The target was RNA polymerase subunit sigma-70 from Megasphaera, possibly a single domain of it. Its binding site lay across helices and adjoining loops, where lysines and arginines accompanied a patch of tryptophan and leucine. The binder was an antibody Fv. All structures and binding effects described here were predicted by computation, and none was measured.

Target sequence: MTAKEFLNQIRRQEKLLRAVERERDQIRADMLNLKGAKLNERVTGTKQSDLSDAYIRLETYEERVNDEWDRLIGLREQGKKLIATVEDADQQTILYDRYINCMSWEEIAVGMHYSWRHTLRVHGAALQNLKDVI

Starting design: VH: EVQLVESGGGLVKPGGSLKLSCAASGFDFSDYSFSWVRQTPEKRLEWVAMIFADGEDIYYPDSVKGRFTISRDNAKNTLYLQMSSLRSEDTAMYYCARYKPLQGFDYWGQGTLVTVSS VL: DIQMTQSPASQSASLGESVTITCLASQTIRDDLAWYQQKPGKSPQLLIYAANKLADGVPSRFSGSGSGTKFSFKISSLQAEDFVSYYCQQDYDVSTTFGGGTKLEIK

Modelled complex:
Amino acid sequence: MTAKEFLNQIRRQEKLLRAVERERDQIRADMLNLKGAKLNERVTGTKQSDLSDAYIRLETYEERVNDEWDRLIGLREQGKKLIATVEDADQQTILYDRYINCMSWEEIAVGMHYSWRHTLRVHGAALQNLKDVI
Amino acid sequence: EVQLVESGGGLVKPGGSLKLSCAASGFDFSDYSFSWVRQTPEKRLEWVAMIFADGEDIYYPDSVKGRFTISRDNAKNTLYLQMSSLRSEDTAMYYCARYKPLQGFDYWGQGTLVTVSS
Amino acid sequence: DIQMTQSPASQSASLGESVTITCLASQTIRDDLAWYQQKPGKSPQLLIYAANKLADGVPSRFSGSGSGTKFSFKISSLQAEDFVSYYCQQDYDVSTTFGGGTKLEIK
């Protein structure tokens, strides 16, 4: 696996985490609706089973969110060590912003006061200074 | 030899949709970024979409944002442009163009014509 | 968006003459300017990048100069095949824009 392929994996993992978080948030919103309905009527048994099922679903997705967070943290720690091998400060900053902070090229260019073309030039030089140790 | 071949153009009514394709050969497709650039009947060149080699960064001008979607399939060496909510001002010859890093668009296809008319 | 004002829109010249085409940017684009040639019925082809650098395989009679907001493109010793259209392009911003074009016609 090249250094570029590994660094791109960090970006993909963050996108996956955010997608899983969106699904968990939808499940939580659905559960709050079930709690609201329970407050407005007497329980006859059927709605208790629905609420129990919702708690089980929510706990499952909370565990998945935590697992994806742990994976992202691990990838970021490896990525930071790889980025630290680059001596040039501007090159390090671009790699960090791109792969750890998951910024777009436009956001990085604005923050560094570069044109987007110069940002890509410095990024290309930064990748050349990384070793394929992964 | 490097080749880029666009297809999928045609006549469509306002509000309609089309999907353009650009088949690439003669180079490693996955290493390159690509754009769609259109040329209007008045011969103006207008950029309409860009997708980077990693497929993560995608950019559009405001004139097409929300209506056009660029995508790529590296397994098929093919670039796509999904166009929807088409307007008469979208009438143009549509080119796919390969981006040579830090130099610009070094290879262009022959173009495919899109005509948006009642 | 960065506006690119290209002039002239058309120009006549004779074989062996030299011509100069100008592009003005609405703001500084440093040296992030390209020049393209387009033959009738064909797609554009890159001639000059980074304001003054020749693309691969481009004859040395083509040259570019300028930085900031004012750029020039020159063809020395015009050949018959040079009487076609030319466009500048800024690549400073991700929202890249082109000049309006110059059609070069044989006198």

Numbering is sequential along each chain. Binder residues are marked VH or VL, and unmarked residues belong to the target. Initially, CDR-H2 faced R11, K15, R98, W105, W116 and L120, while CDR-H3, CDR-L1 and CDR-L3 together covered S115, W116, R117 and R121. Each mutant was built on the running best, beginning with this design.

## Mutant 1

The first mutant was VH E56D+D57E+L102D with VL V94P. VH E56 had paired with K15, and VH D57 with R11 and R98 while also contacting W105. VH L102 had touched R117 and R121, and VL V94 lay against W116.

In simulations, this variant was predicted to bind far more favorably, and it became the running best. VH D56 formed salt bridges with R11 and K15, while VH E57 kept R98 and W105 and added S104. VH D102 only grazed R121, and VL P94 stayed on W116. Elsewhere, VH D31 reached K4, VH Y99 reached W116 and VH P101 reached R117. This broader engagement probably helped, although no single mutation could be credited.

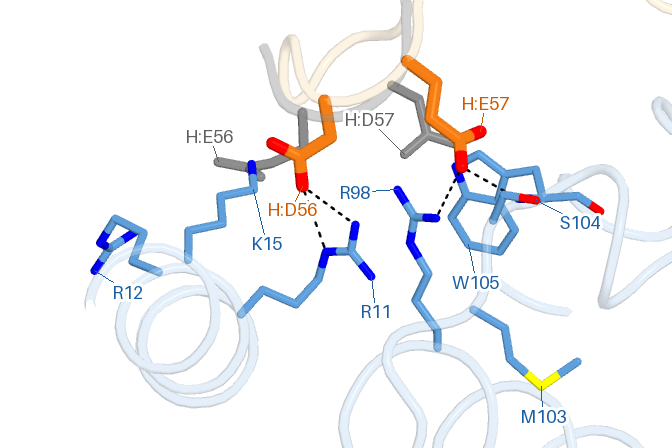
VH E56D+D57E near target R11, K15, R98 and W105, with old side chains gray, new ones orange and target residues blue. Throughout, dashed lines are the polar contacts of just the one model drawn; the text goes by what most predictions agree on, which may be fewer bonds.

## Mutant 2

VH D31E+D54Q+Y99F was combined with VL D32E. VH D31 had paired with K4, VH D54 with R98 and VL D32 with R117, while VH Y99 rested on W116.

Introducing these mutations lowered predicted affinity, and they were dropped. Both glutamates preserved their salt bridges, and VH F99 added packing. However, VH Q54 left R98 for N8, and VH D56 switched from K15 to R98. Removing an acid beside this basic patch may have outweighed the gains.

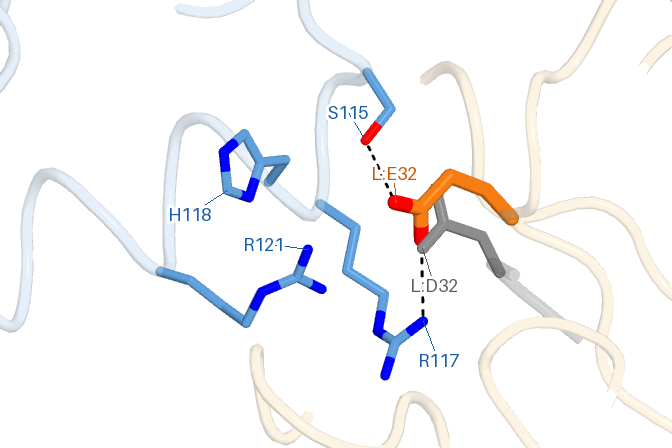
VL D32E beside target S115, R117, H118 and R121.

## Mutant 3

VH D31W with VL D93L replaced two acids, the first paired with K4 and the second just reaching W116.

In their presence, modelled binding appeared greatly diminished, and neither was kept. VH W31 lay against L127 and Q128 instead of K4, and the VL L93 backbone hydrogen-bonded to W116. VH P101 lost its bond to R117, suggesting that the bulkier, hydrophobic residues disturbed the wider fit.

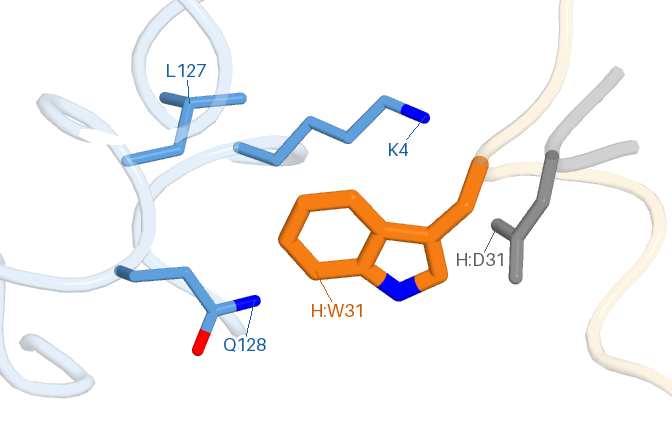
VH D31W with target K4, L127 and Q128.

## Mutant 4

VL D91R+Y92G altered CDR-L3. VL D91 had formed a salt bridge with R117, while VL Y92 lay against S115 and shared a backbone hydrogen bond with W116.

Relative to the running best, predicted binding deteriorated sharply, and the pair was discarded. No reliable pose emerged. Arginine would plausibly repel R117, and glycine would remove packing and loosen the loop.

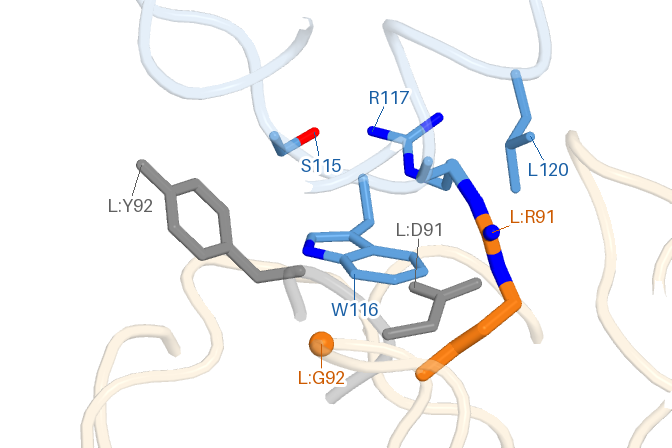
VL D91R+Y92G near target S115, W116, R117 and L120.

## Mutant 5

VH D54E was paired with VL D32F. VH D54 had bridged to R98, while VL D32, in CDR-L1, hydrogen-bonded to S115 and paired with R117.

The model expected binding to fall steeply, so the running best stood. The complex could not be placed with confidence. Phenylalanine can supply neither polar interaction of VL D32, making it the likelier cause.

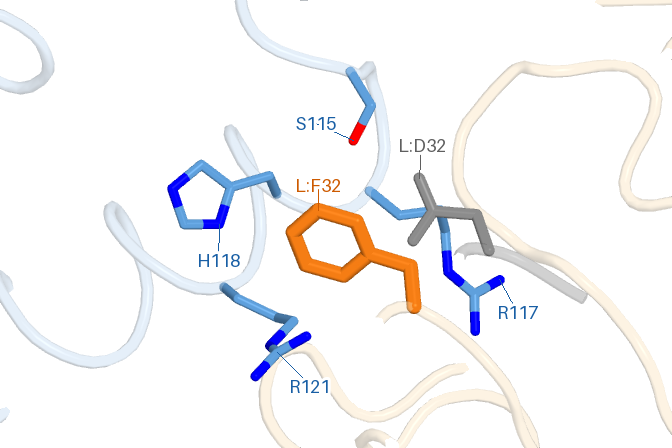
VL D32F with target S115, R117, H118 and R121.

## Mutant 6

VH F52K+E57K accompanied VL D32Y+P94I. VH F52 had covered W105, W116 and L120, and VL P94 also touched W116. VH E57 had paired with R98, and VL D32 with R117.

With these introduced, binding was predicted to weaken greatly, and the set was rejected. There was no dependable pose to inspect, but removing two acids and adding two lysines probably opposed the site's positive charge.

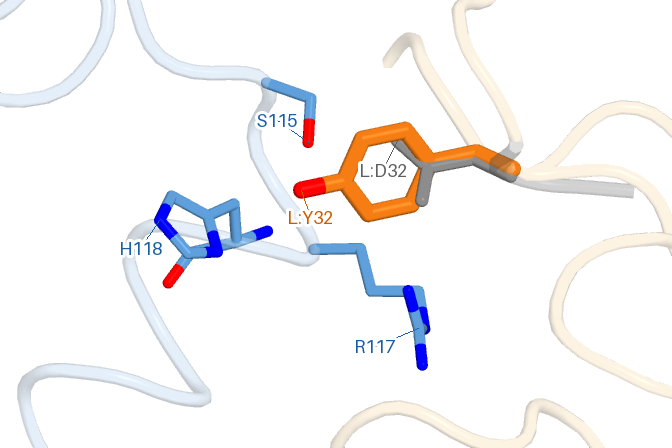
VL D32Y, overlaid on the earlier design's pose, near target S115, R117 and H118.

## Mutant 7

VH A53D+D54E changed neighbors in CDR-H2. VH A53 had made no lasting contact, whereas VH D54 paired with R98.

The variant was predicted to bind more favorably and became the running best. VH D53 formed a salt bridge with K4, and VH E54 hydrogen-bonded to N8 and paired with R12, while VH D56 took over R98. Added charge and longer reach apparently let the loop engage more of the basic N-terminal helix. The result also pointed to VL D32F as the liability in mutant 5.

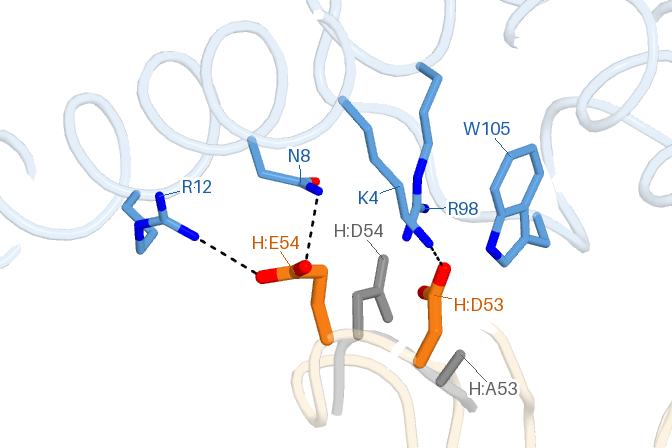
VH A53D+D54E near target K4, N8, R12 and R98.

## Mutant 8

VH F52L+E54R replaced the ring lying on W105, W116 and L120 and the acid engaging N8 and R12.

Introducing the pair left computed affinity about level, and it was not adopted. VH L52 retained W105 and L120, while VH Y59 picked up W116. VH R54 hydrogen-bonded to N8 and the K4 backbone, despite sitting near that lysine's charge. These contacts may have offset the salt bridges lost to R11, R12 and K15.

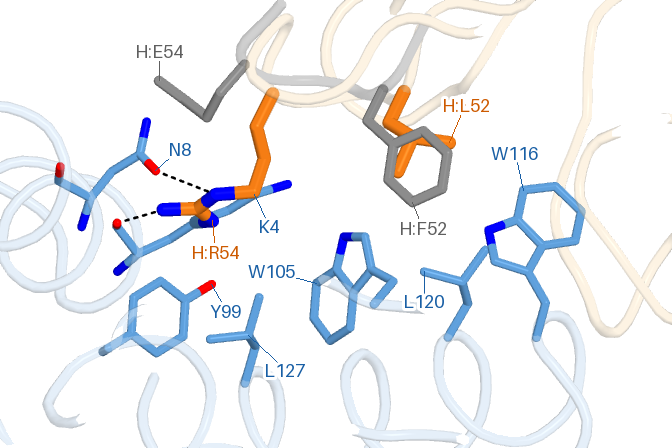
VH F52L+E54R with target K4, N8, W105, W116 and L120.

## Mutant 9

VH F52T+I58T exchanged the same ring on the hydrophobic patch, together with a CDR-H2 isoleucine that had no persistent target contact.

With both threonines present, predicted binding appeared enhanced, and they were carried forward. VH T52 merely brushed W105, and VH T58 stayed clear of the target. Elsewhere, VH P101 packed against R117 and VL D31 paired with it. Local contacts did not explain the gain, though the smaller residues may have let the Fv settle differently.

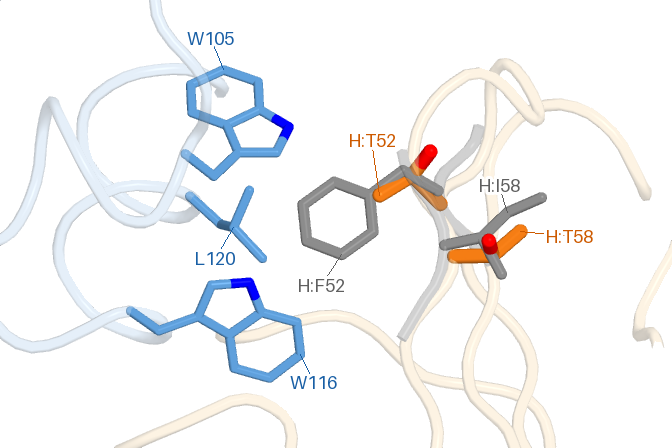
VH F52T+I58T with target W105, W116 and L120.

## Mutant 10

VH T52N+D56E changed a threonine at the edge of W105 and an aspartate paired with R11 and R98.

Computed binding persisted essentially unchanged, and the running best was retained. VH N52 lightly touched R98 and W105, while VH E56 paired with R11 and K15. Trading one basic partner for another seemed an even exchange.

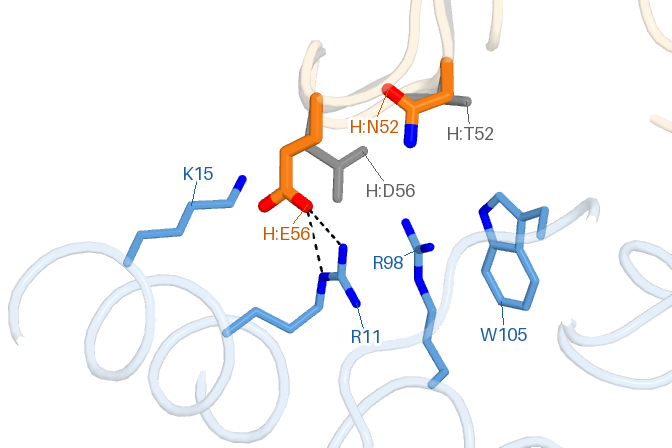
VH T52N+D56E near target R11, K15, R98 and W105.

## Mutant 11

VL D31Y+D32N replaced two CDR-L1 acids that had both paired with R117, the second also bonding to S115.

The model expected binding to fall, and the mutations were set aside. VL Y31 only skimmed R117 and H118, while VL N32 hydrogen-bonded to S115 and R117. Neutral hydrogen bonds apparently could not replace the charge around this arginine.

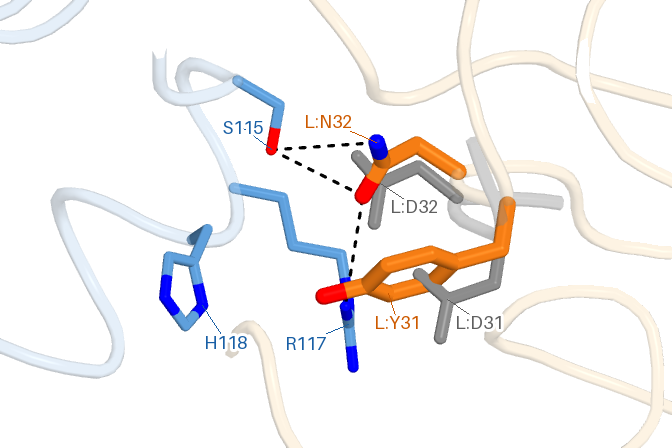
VL D31Y+D32N beside target S115, R117 and H118.

## Mutant 12

VH S33N+K100N+G104A was combined with VL D93T. The VH residues, in CDR-H1 and CDR-H3, had lacked steady contacts, and VL D93 only grazed W116.

With these introduced, binding was predicted to improve, giving a new running best. The new residues made marginal contact at most. However, VH Y99 gained L120, VH D102 paired with R121 and the VH Q103 backbone bonded to R117, although VL D31 lost its salt bridge. The benefit was probably indirect, through loop shape or the removal of a lysine's charge.

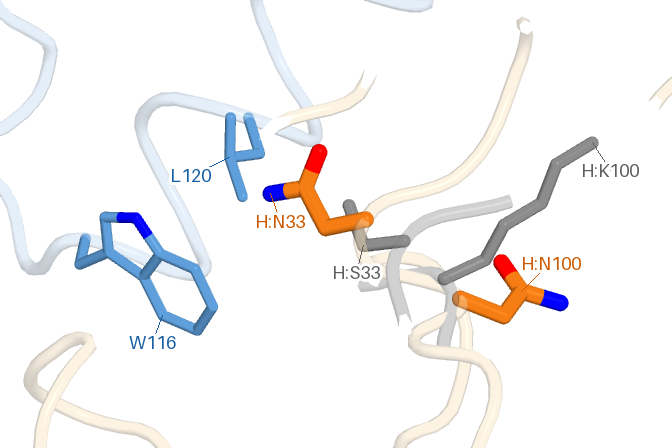
VH S33N+K100N with target W116 and L120.

## Mutant 13

VH E57W+P101D altered CDR-H2 and CDR-H3. VH E57 had engaged R98, S104 and W105, while VH P101 bonded to R117 through its backbone and lay against L120 and R121.

In simulations, the variant was predicted to bind far less favorably, and it was discarded. The pose shifted, breaking contacts from VH E54 to N8. VH W57 touched W105, E106 and W116 but lacked the R98 salt bridge and the bond to the W105 backbone. VH D101 gained H123 and lost R121. The new packing apparently could not compensate for the displaced polar contacts.

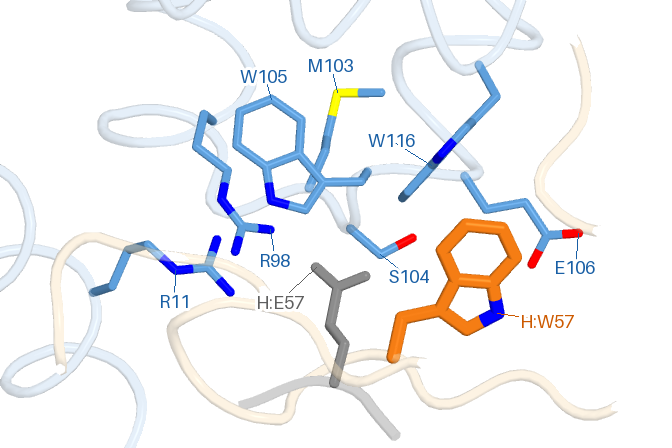
VH E57W near target R98, S104, W105, E106 and W116.

## Mutant 14

VH T52N+N100P came with VL N52D+A55L in CDR-L2. Of the old residues, only VH T52 had reached the target, lightly at W105.

Introducing them lowered predicted affinity, and none was kept. The VH P100 backbone bonded to R117, but VH P101 no longer packed against L120 and R121. The VL positions stayed out of contact, and VH T52N had been tolerated in mutant 10, so reshaping of CDR-H3 by consecutive prolines was a plausible cause.

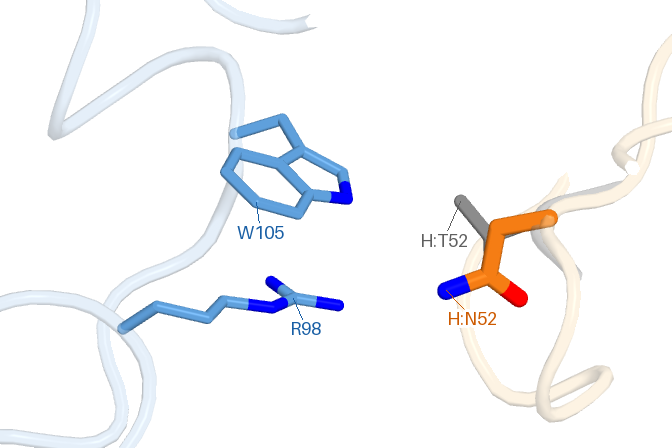
VH T52N beside target R98 and W105.

## Mutant 15

VH S30N+D31T changed two CDR-H1 residues that had held K4, through a backbone hydrogen bond and a salt bridge respectively.

In their presence, modelled binding appeared largely unaffected, and the running best stayed. Both new residues made only glancing contact with K4. These interactions seemed dispensable, perhaps because VH D53 also paired with that lysine.

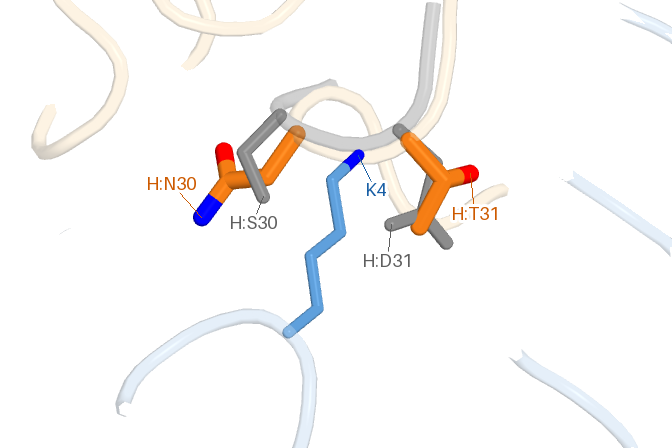
VH S30N+D31T beside target K4.

## Mutant 16

VH Y99H was joined by VL D32Y. VH Y99 had rested on W116 and L120, and VL D32 had engaged S115 and R117.

Against the running best, predicted binding deteriorated severely, and both were dropped. VH H99 made no stable contact. VL Y32 touched R117, H118 and R121 without a salt bridge, and CDR-H3 lost contacts with L120 and R121. Lost charge pairing and lost packing probably both contributed.

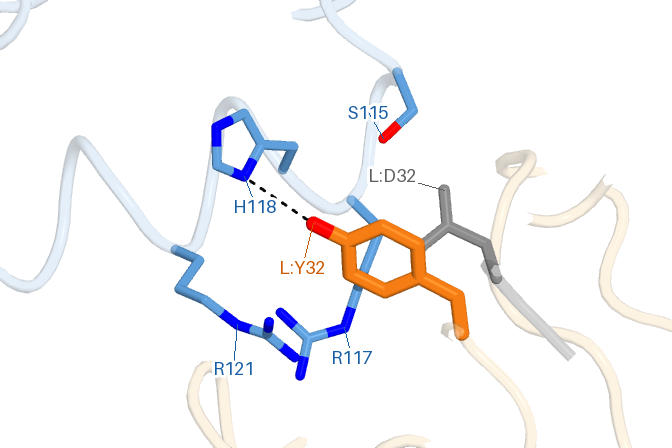
VL D32Y near target S115, R117, H118 and R121.

## Mutant 17

VL Y49F+Y92L+T93P+T96V altered a framework tyrosine grazing R117 and three CDR-L3 residues. VL Y92 had touched S115 and bonded to the W116 backbone, and both threonines had brushed W116.

With these introduced, binding was expected to weaken greatly, and the mutant was rejected. VL P93 and VL V96 packed against W116, but VL L92 lacked the backbone bond, and VL F49 left R117. VH Y99 also lost W116, and VH Q103 lost R117. The extra hydrophobic contact may have come at the cost of loop geometry.

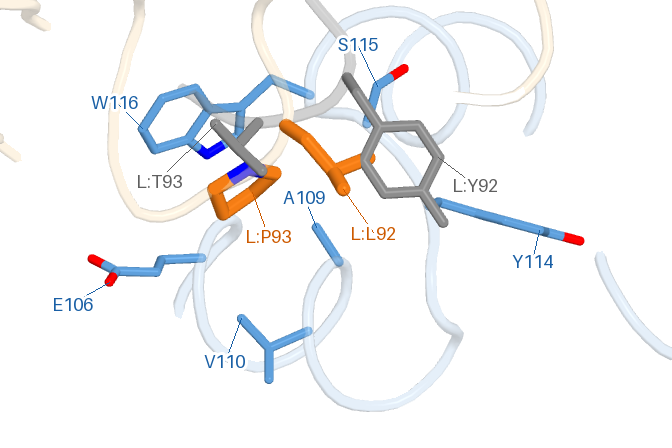
VL Y92L+T93P near target A109, S115 and W116, with the old binder overlaid on the new pose.

## The resulting design

Mutant 12 was the overall best, with a confidently modelled interface and far better predicted binding than the start. It accumulated the mutations of mutants 1, 7, 9 and 12: VH S33N+F52T+A53D+D54E+E56D+D57E+I58T+K100N+L102D+G104A and VL D93T+V94P.

Final sequence: VH: EVQLVESGGGLVKPGGSLKLSCAASGFDFSDYNFSWVRQTPEKRLEWVAMITDEGDETYYPDSVKGRFTISRDNAKNTLYLQMSSLRSEDTAMYYCARYNPDQAFDYWGQGTLVTVSS VL: DIQMTQSPASQSASLGESVTITCLASQTIRDDLAWYQQKPGKSPQLLIYAANKLADGVPSRFSGSGSGTKFSFKISSLQAEDFVSYYCQQDYTPSTTFGGGTKLEIK

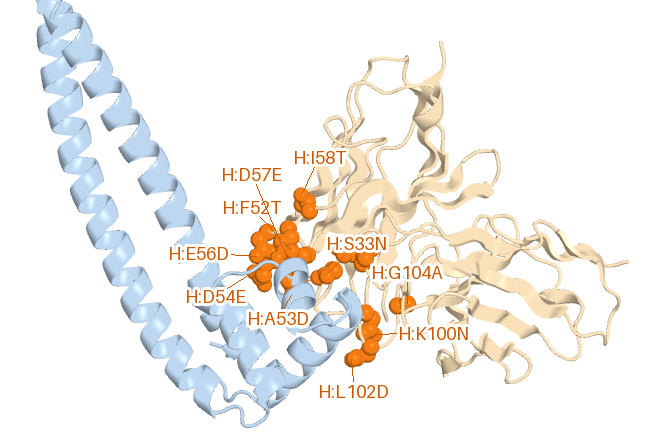
The final complex, with the target pale blue, the binder pale orange and side chains differing from the start as orange spheres.

The predictions favored acids surrounding a compact hydrophobic contact. In CDR-H2, VH D53 met K4, VH E54 met N8 and R12, VH D56 met R11, K15 and R98, and VH E57 held R98 and the W105 backbone. Across the site, VL D32 and VL D91 paired with R117, and VH D102 with R121. Between these groups, the nonpolar surfaces of VH M50, VH Y99, VH P101 and VL P94 covered W116 and L120, supported by the backbone bond from VL Y92. VH position 52 did not need an aromatic ring, and VH positions 30 and 31 tolerated small neutral residues.

The predictions disfavored aromatic replacements for VL D32, VH D31 or VH E57, positive charge at VH position 57 or VL position 91, and additional prolines at VH position 100 or VL position 93. Every mutant that replaced VL D32 had weaker predicted binding, even with glutamate or asparagine. Because mutations always came in groups, these preferences for individual positions remained inferences.